A nanobody against a Myroides IS200-like transposase domain

The target is a transposase IS200-like domain-containing protein from Myroides.

Target sequence: MNLNNKIYRSPSNRAQWWDYSNNGTYFITICTKDRINYFGTIQQEEIILSPLGHSVLKCWNNIPLYHPYVILDAFIIMPNHIHGILHINNSNTFNDNSTLKKECKVTSGSLGSIIRGFKVGVKKDAYTLNIPFFWQPRYHDHIIRTAESYIKIANYIIMNPITWKQDKFYNNL

Starting nanobody, numbered sequentially along the chain: QVQLQESGGGLVQAGGSLRLSCAASGNMDYRHSGGWYRQAPGKEREFVAAIPANYQDDYADSVKGRFTISRDNAKNTVYLQMNSLKPEDTAVYYCASHPWPYWGQGTQVTVSS

All structures here are computed, and each change in binding is a model's prediction, not a measurement.

1. We begin with Y55V/P101E, whose predicted binding is weaker than the starting design's. Y55, in CDR2, lies against target T25, T146, A147 and Y150 and hydrogen-bonds to the backbone of I144. P101, in CDR3, rests on target I76 and I158. The variant cannot be placed reliably. A charge facing those isoleucines is a plausible cause, but this step cannot separate the substitutions.

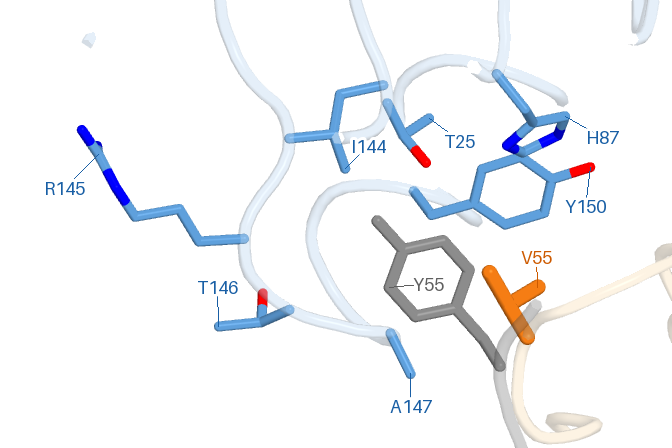
Y55V overlaid on the earlier pose near target T25, T146, A147 and Y150, with the old side chain gray, the new one orange and target residues blue. Here and below, any dashes link polar atoms that lie close in one sampled model; the text follows the consensus of the predictions, so the two can differ.

2. With P52R/Y55D, predicted affinity rises sharply. R52 keeps the proline's contact with target Y150, while D55 gives up the tyrosine's contacts. Binder A53 now meets target D73 and hydrogen-bonds to it through its backbone, and framework R45 reaches target M159. Replacing a proline and a bulky ring may let CDR2 settle differently, though neither substitution can take the credit alone. Both are carried forward in the best design so far.

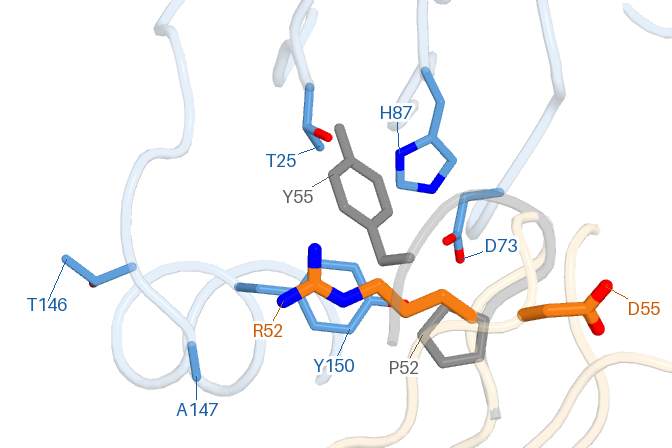
P52R/Y55D near target D73, H87 and Y150, with the old binder overlaid on the new pose.

3. Y30H/W100L is predicted to weaken the interaction. In CDR1, Y30 leans on target N61, which histidine only grazes. In CDR3, W100 covers a hydrophobic patch of target I47, L57, F75, I76 and I77, and leucine keeps only L57, I76 and I77. Binder R52 gains target H87, but R45 loses target M159 and P99 loses target L72. Either substitution could be responsible.

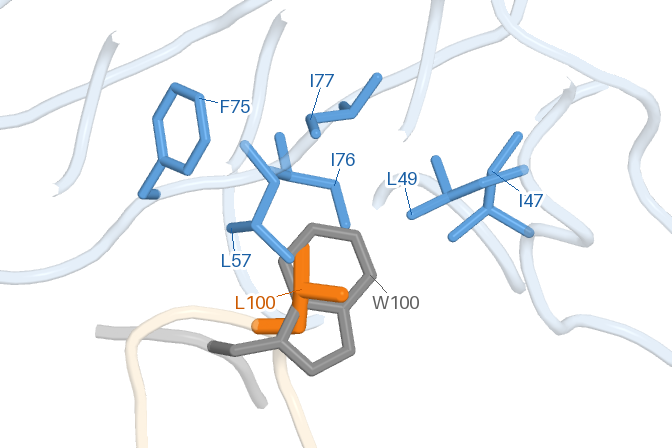
W100L beside target I47, L57, F75, I76 and I77.

4. Put D58L/H98L into the binder, and the target is expected to find it a looser partner. In CDR2, D58 touches target Y150 and I151, whereas leucine keeps only Y150. In CDR3, L98 retains target A74 and adds I158, but its side chain cannot make the histidine's hydrogen bond to target D73. Binder A53 also leaves D73, and N54 leaves target H87, so the loss of these polar contacts may contribute.

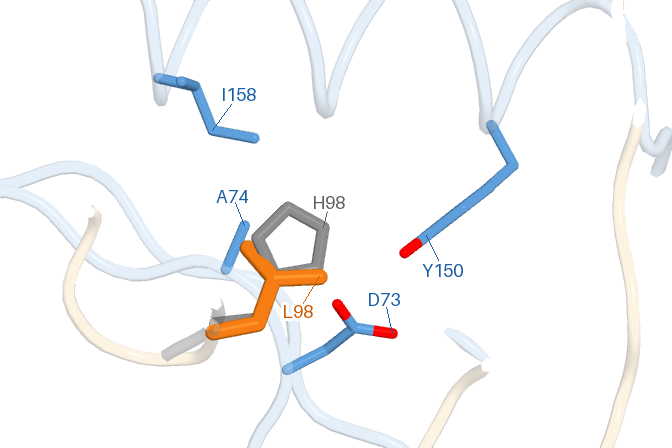
H98L among target D73, A74, Y150 and I158.

5. Next is D58L alone, whose modelled binding is far weaker than that of the best design so far. Leucine touches target Y150 and I151 just as aspartate does, and binder S33 even gains a hydrogen bond to target D73, so the contacts do not explain the drop. The milder loss in step 4 suggests that H98L partly offsets it.

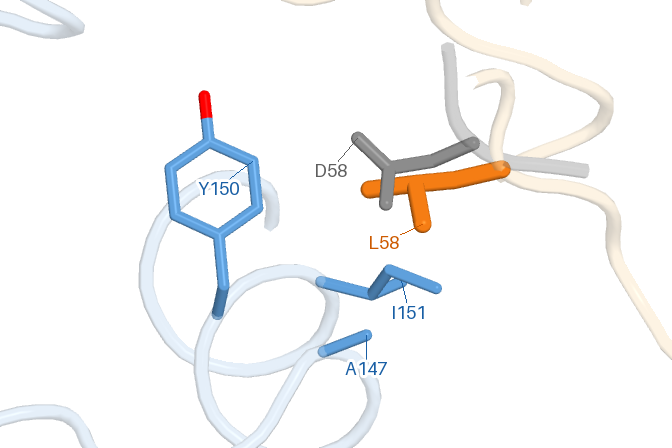
D58L beside target A147, Y150 and I151.

6. With R52Y, computed affinity falls steeply. Arginine lies against target Y150, but with tyrosine the model finds no dependable arrangement of the complex. Since proline also sits here in a well-defined complex, a positive charge is not required for docking. A broad, rigid ring may simply fit badly.

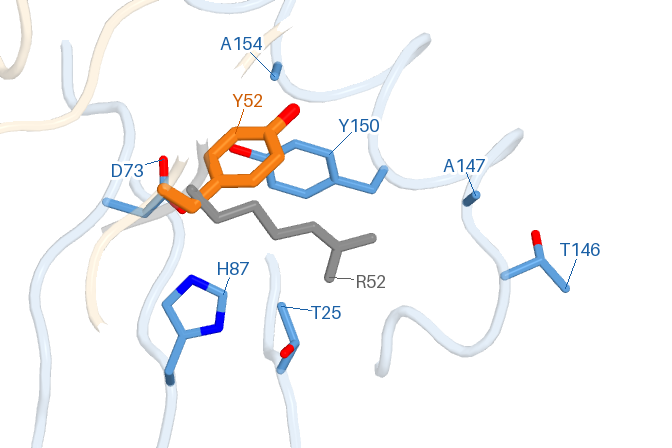
R52Y overlaid on the earlier pose near target D73, H87 and Y150.

7. The prediction for Y30I is that it weakens the interaction. The tyrosine's contact with target N61 disappears, and isoleucine finds no lasting replacement. Histidine hardly reaches N61 either, so the length of tyrosine probably matters. This also makes Y30H a plausible contributor to the loss in step 3.

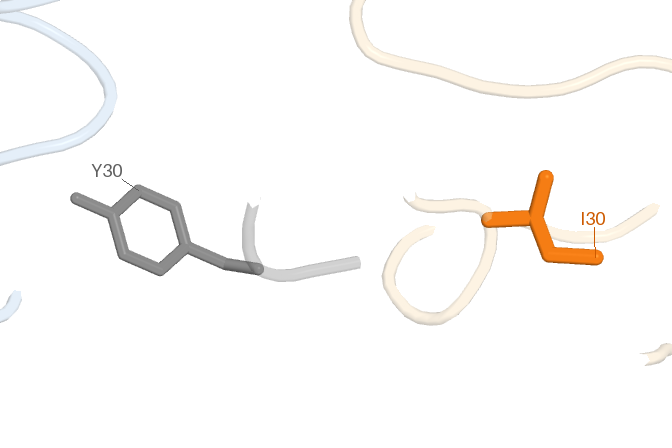
Y30I with the old binder overlaid on the new pose and no target residue close enough to be drawn.

8. Given A53L/W100V, the binder is predicted to be a much looser partner. A53 sits against target D73, hydrogen-bonding through its backbone, and W100 fills the patch around target L57 and I77. The variant's placement is uncertain. Leucine may crowd D73 and valine may be too short for the patch, but their effects cannot be separated.

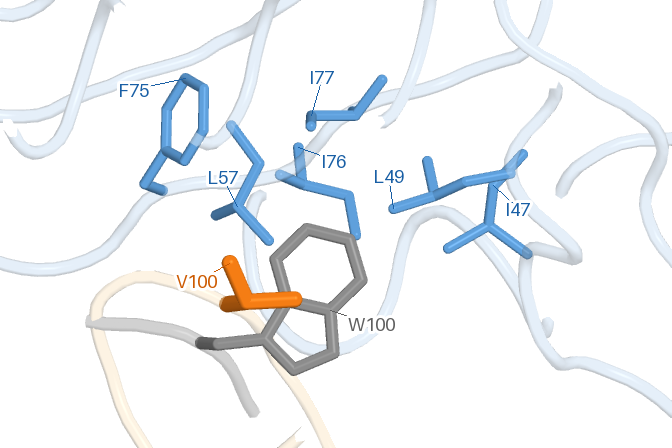
W100V beside target I47, L57, F75, I76 and I77.

9. For R31H, predicted binding is on par with the best design so far. Neither side chain at this CDR1 position makes a persistent target contact, which probably explains the indifference. R31 stays.

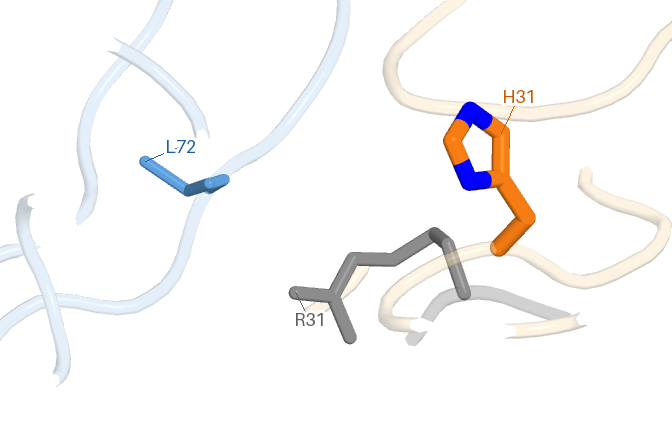
R31H near target L72.

10. With P101E alone, expected affinity drops sharply. Proline nestles against target I76 and I158, whereas the glutamate variant cannot be docked with any certainty. A carboxylate is costly to bury against hydrocarbon, and removing proline may also loosen CDR3. This substitution could account for step 1 without any help from Y55V.

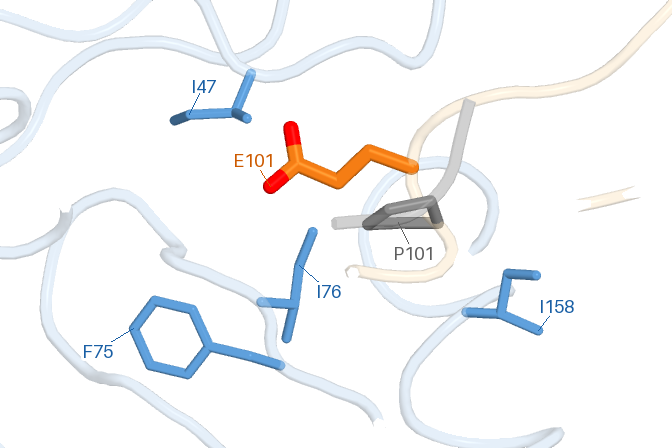
P101E overlaid on the earlier pose near target I76 and I158.

11. P101S, the model predicts, weakens the interaction. Serine keeps target I158 but loses I76. Binder H98 loses its hydrogen bond to target D73, P99 trades side-by-side contact with target L72 for F75, W100 leaves F75, and framework W103 gains target I162. A small, neutral side chain seems less disruptive than glutamate, but proline's nonpolar ring appears to suit the site best.

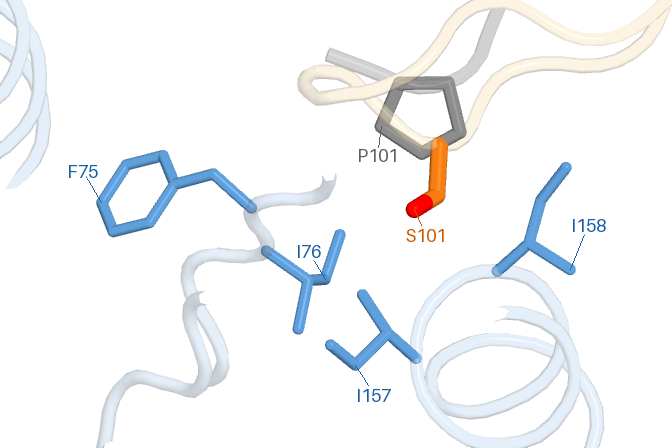
P101S beside target F75, I76, I157 and I158.

12. Introduce P99S, and the target is expected to find an essentially unchanged partner. This CDR3 proline touches target L72 and makes a backbone hydrogen bond with target F75, whereas serine only brushes D73, A74 and F75. Binder H98 takes over the backbone bond to F75, and S33 replaces H98 in bonding to D73. Binder D58 loses target Y150. The exchanges apparently balance, and P99 is kept.

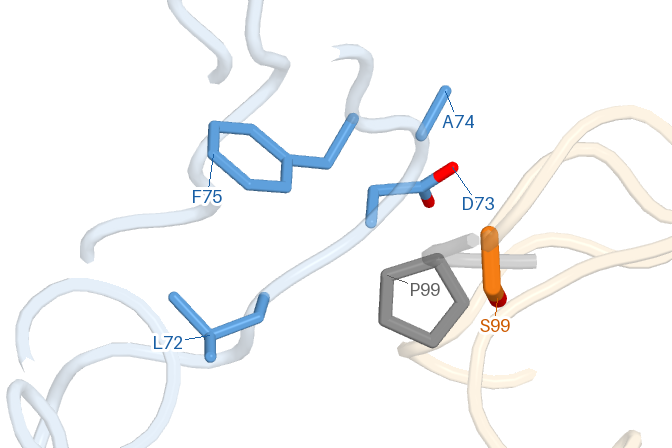
P99S alongside target L72, D73, A74 and F75.

13. Now comes W100S, with predicted binding weaker than that of the best design so far. Serine makes no stable contact with the patch of target I47, L57, F75, I76 and I77 that tryptophan covers. The hydrogen bond to target D73 again passes from binder H98 to S33. The likely cost is leaving that hydrophobic surface unfilled.

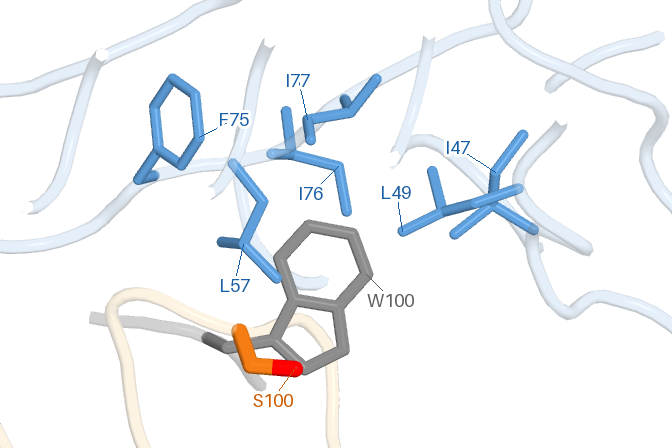
W100S beside target I47, L57, F75, I76 and I77.

14. With R52W/A96F, modelled affinity falls a long way. R52 rests on target Y150, and A96, in CDR3, just skims target I158. With both enlarged, no trustworthy complex emerges. The result fits the trouble with an aromatic ring in step 6, although A96F could contribute too.

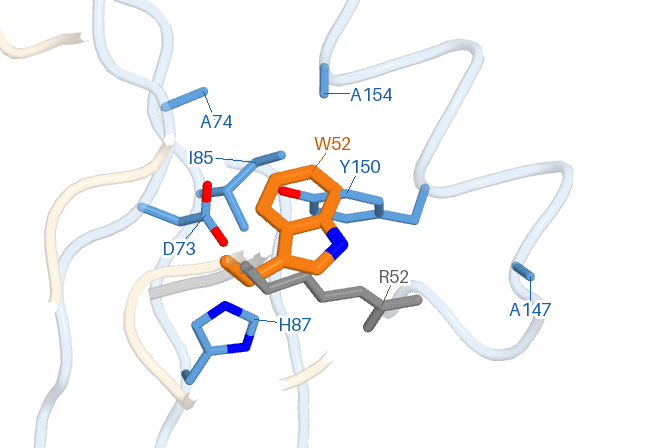
R52W overlaid on the earlier pose near target D73, H87 and Y150.

15. P99V is predicted to strengthen the interaction. Like serine, valine gives up target L72 and only brushes D73, A74 and F75. The backbone bond to F75 again passes to binder H98, which releases D73, and binder S33 now hydrogen-bonds to both target D73 and Y150. Binder R45 loses target M159, and D58 loses Y150. Valine's advantage over serine may come from the S33 bond to Y150, or from a branched side chain favoring an extended backbone beside the target's strand. P99V joins the best design so far.

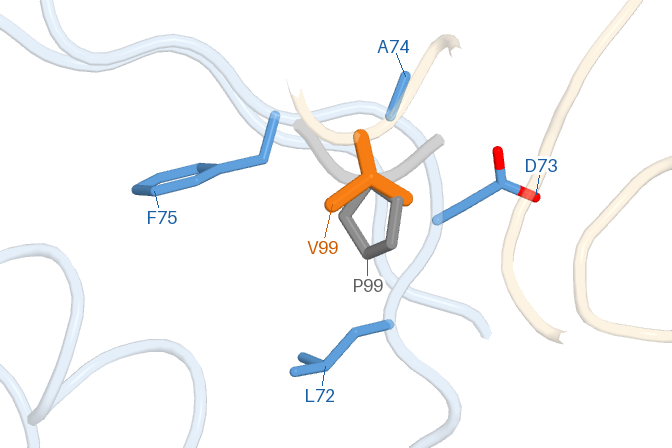
P99V alongside target L72, D73, A74 and F75.

16. Add W100L to this design, and the target is expected to find it a tighter partner. With V99 beside it, tryptophan touches target I47, L49 and I77. Leucine instead contacts target L57, I76 and I77 and makes a backbone hydrogen bond with F75, while binder P101 gains target I157. Leucine seems large enough to fill the patch yet compact enough to let the backbone approach. The contrast with step 3 could reflect the absence of Y30H, the presence of V99, or both. W100L is kept.

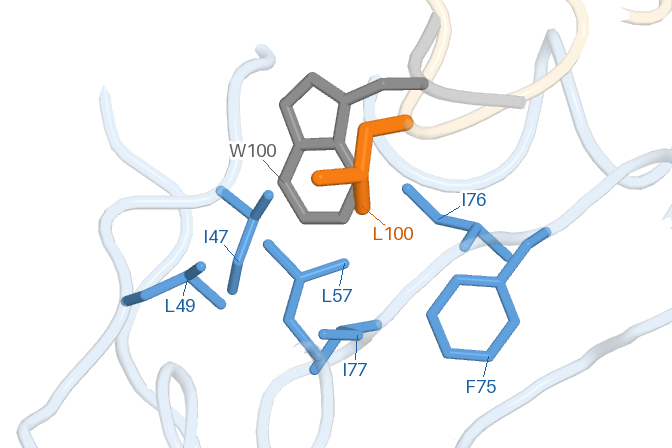
W100L in the V99 design, beside target L57, F75, I76 and I77.

The best design overall carries P52R/Y55D/P99V/W100L. It is predicted to bind far more strongly than the starting nanobody, with a confidently modelled interface.

Final sequence: QVQLQESGGGLVQAGGSLRLSCAASGNMDYRHSGGWYRQAPGKEREFVAAIRANDQDDYADSVKGRFTISRDNAKNTVYLQMNSLKPEDTAVYYCASHVLPYWGQGTQVTVSS

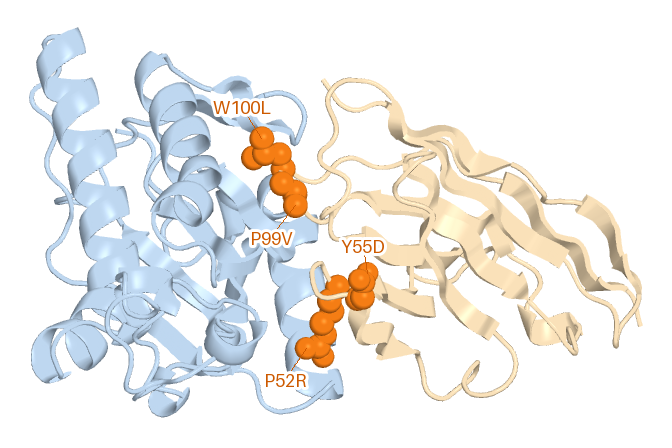
The final complex, with the target pale blue, the binder pale orange and the side chains that differ from the start as orange spheres.

The predictions favor a binder whose CDR3 runs along the target's strand at F75, hydrogen-bonding through the backbones of H98 and L100. Position 100 needs a substantial hydrophobic side chain for target L57, I76 and I77, with leucine preferred once valine occupies 99. Proline suits 101, against target I76, I157 and I158. Binder Y37, A96 and W103 also cover target I158, and F47 covers target I151.

On the polar side, binder S33 and the backbone of A53 hydrogen-bond to target D73, S33 also bonds to target Y150, and N54 bonds to target H87. Arginine at 52, against Y150, is favored together with aspartate at 55. D58 and Y30 are worth keeping, although the final contacts do not explain why.

The predictions argue against an aromatic ring at 52, leucine at 58, isoleucine at 30, serine at 100, and serine or especially glutamate at 101. A substitution that fares poorly in a pair, as W100L first does, can still be worth trying alone in a later design.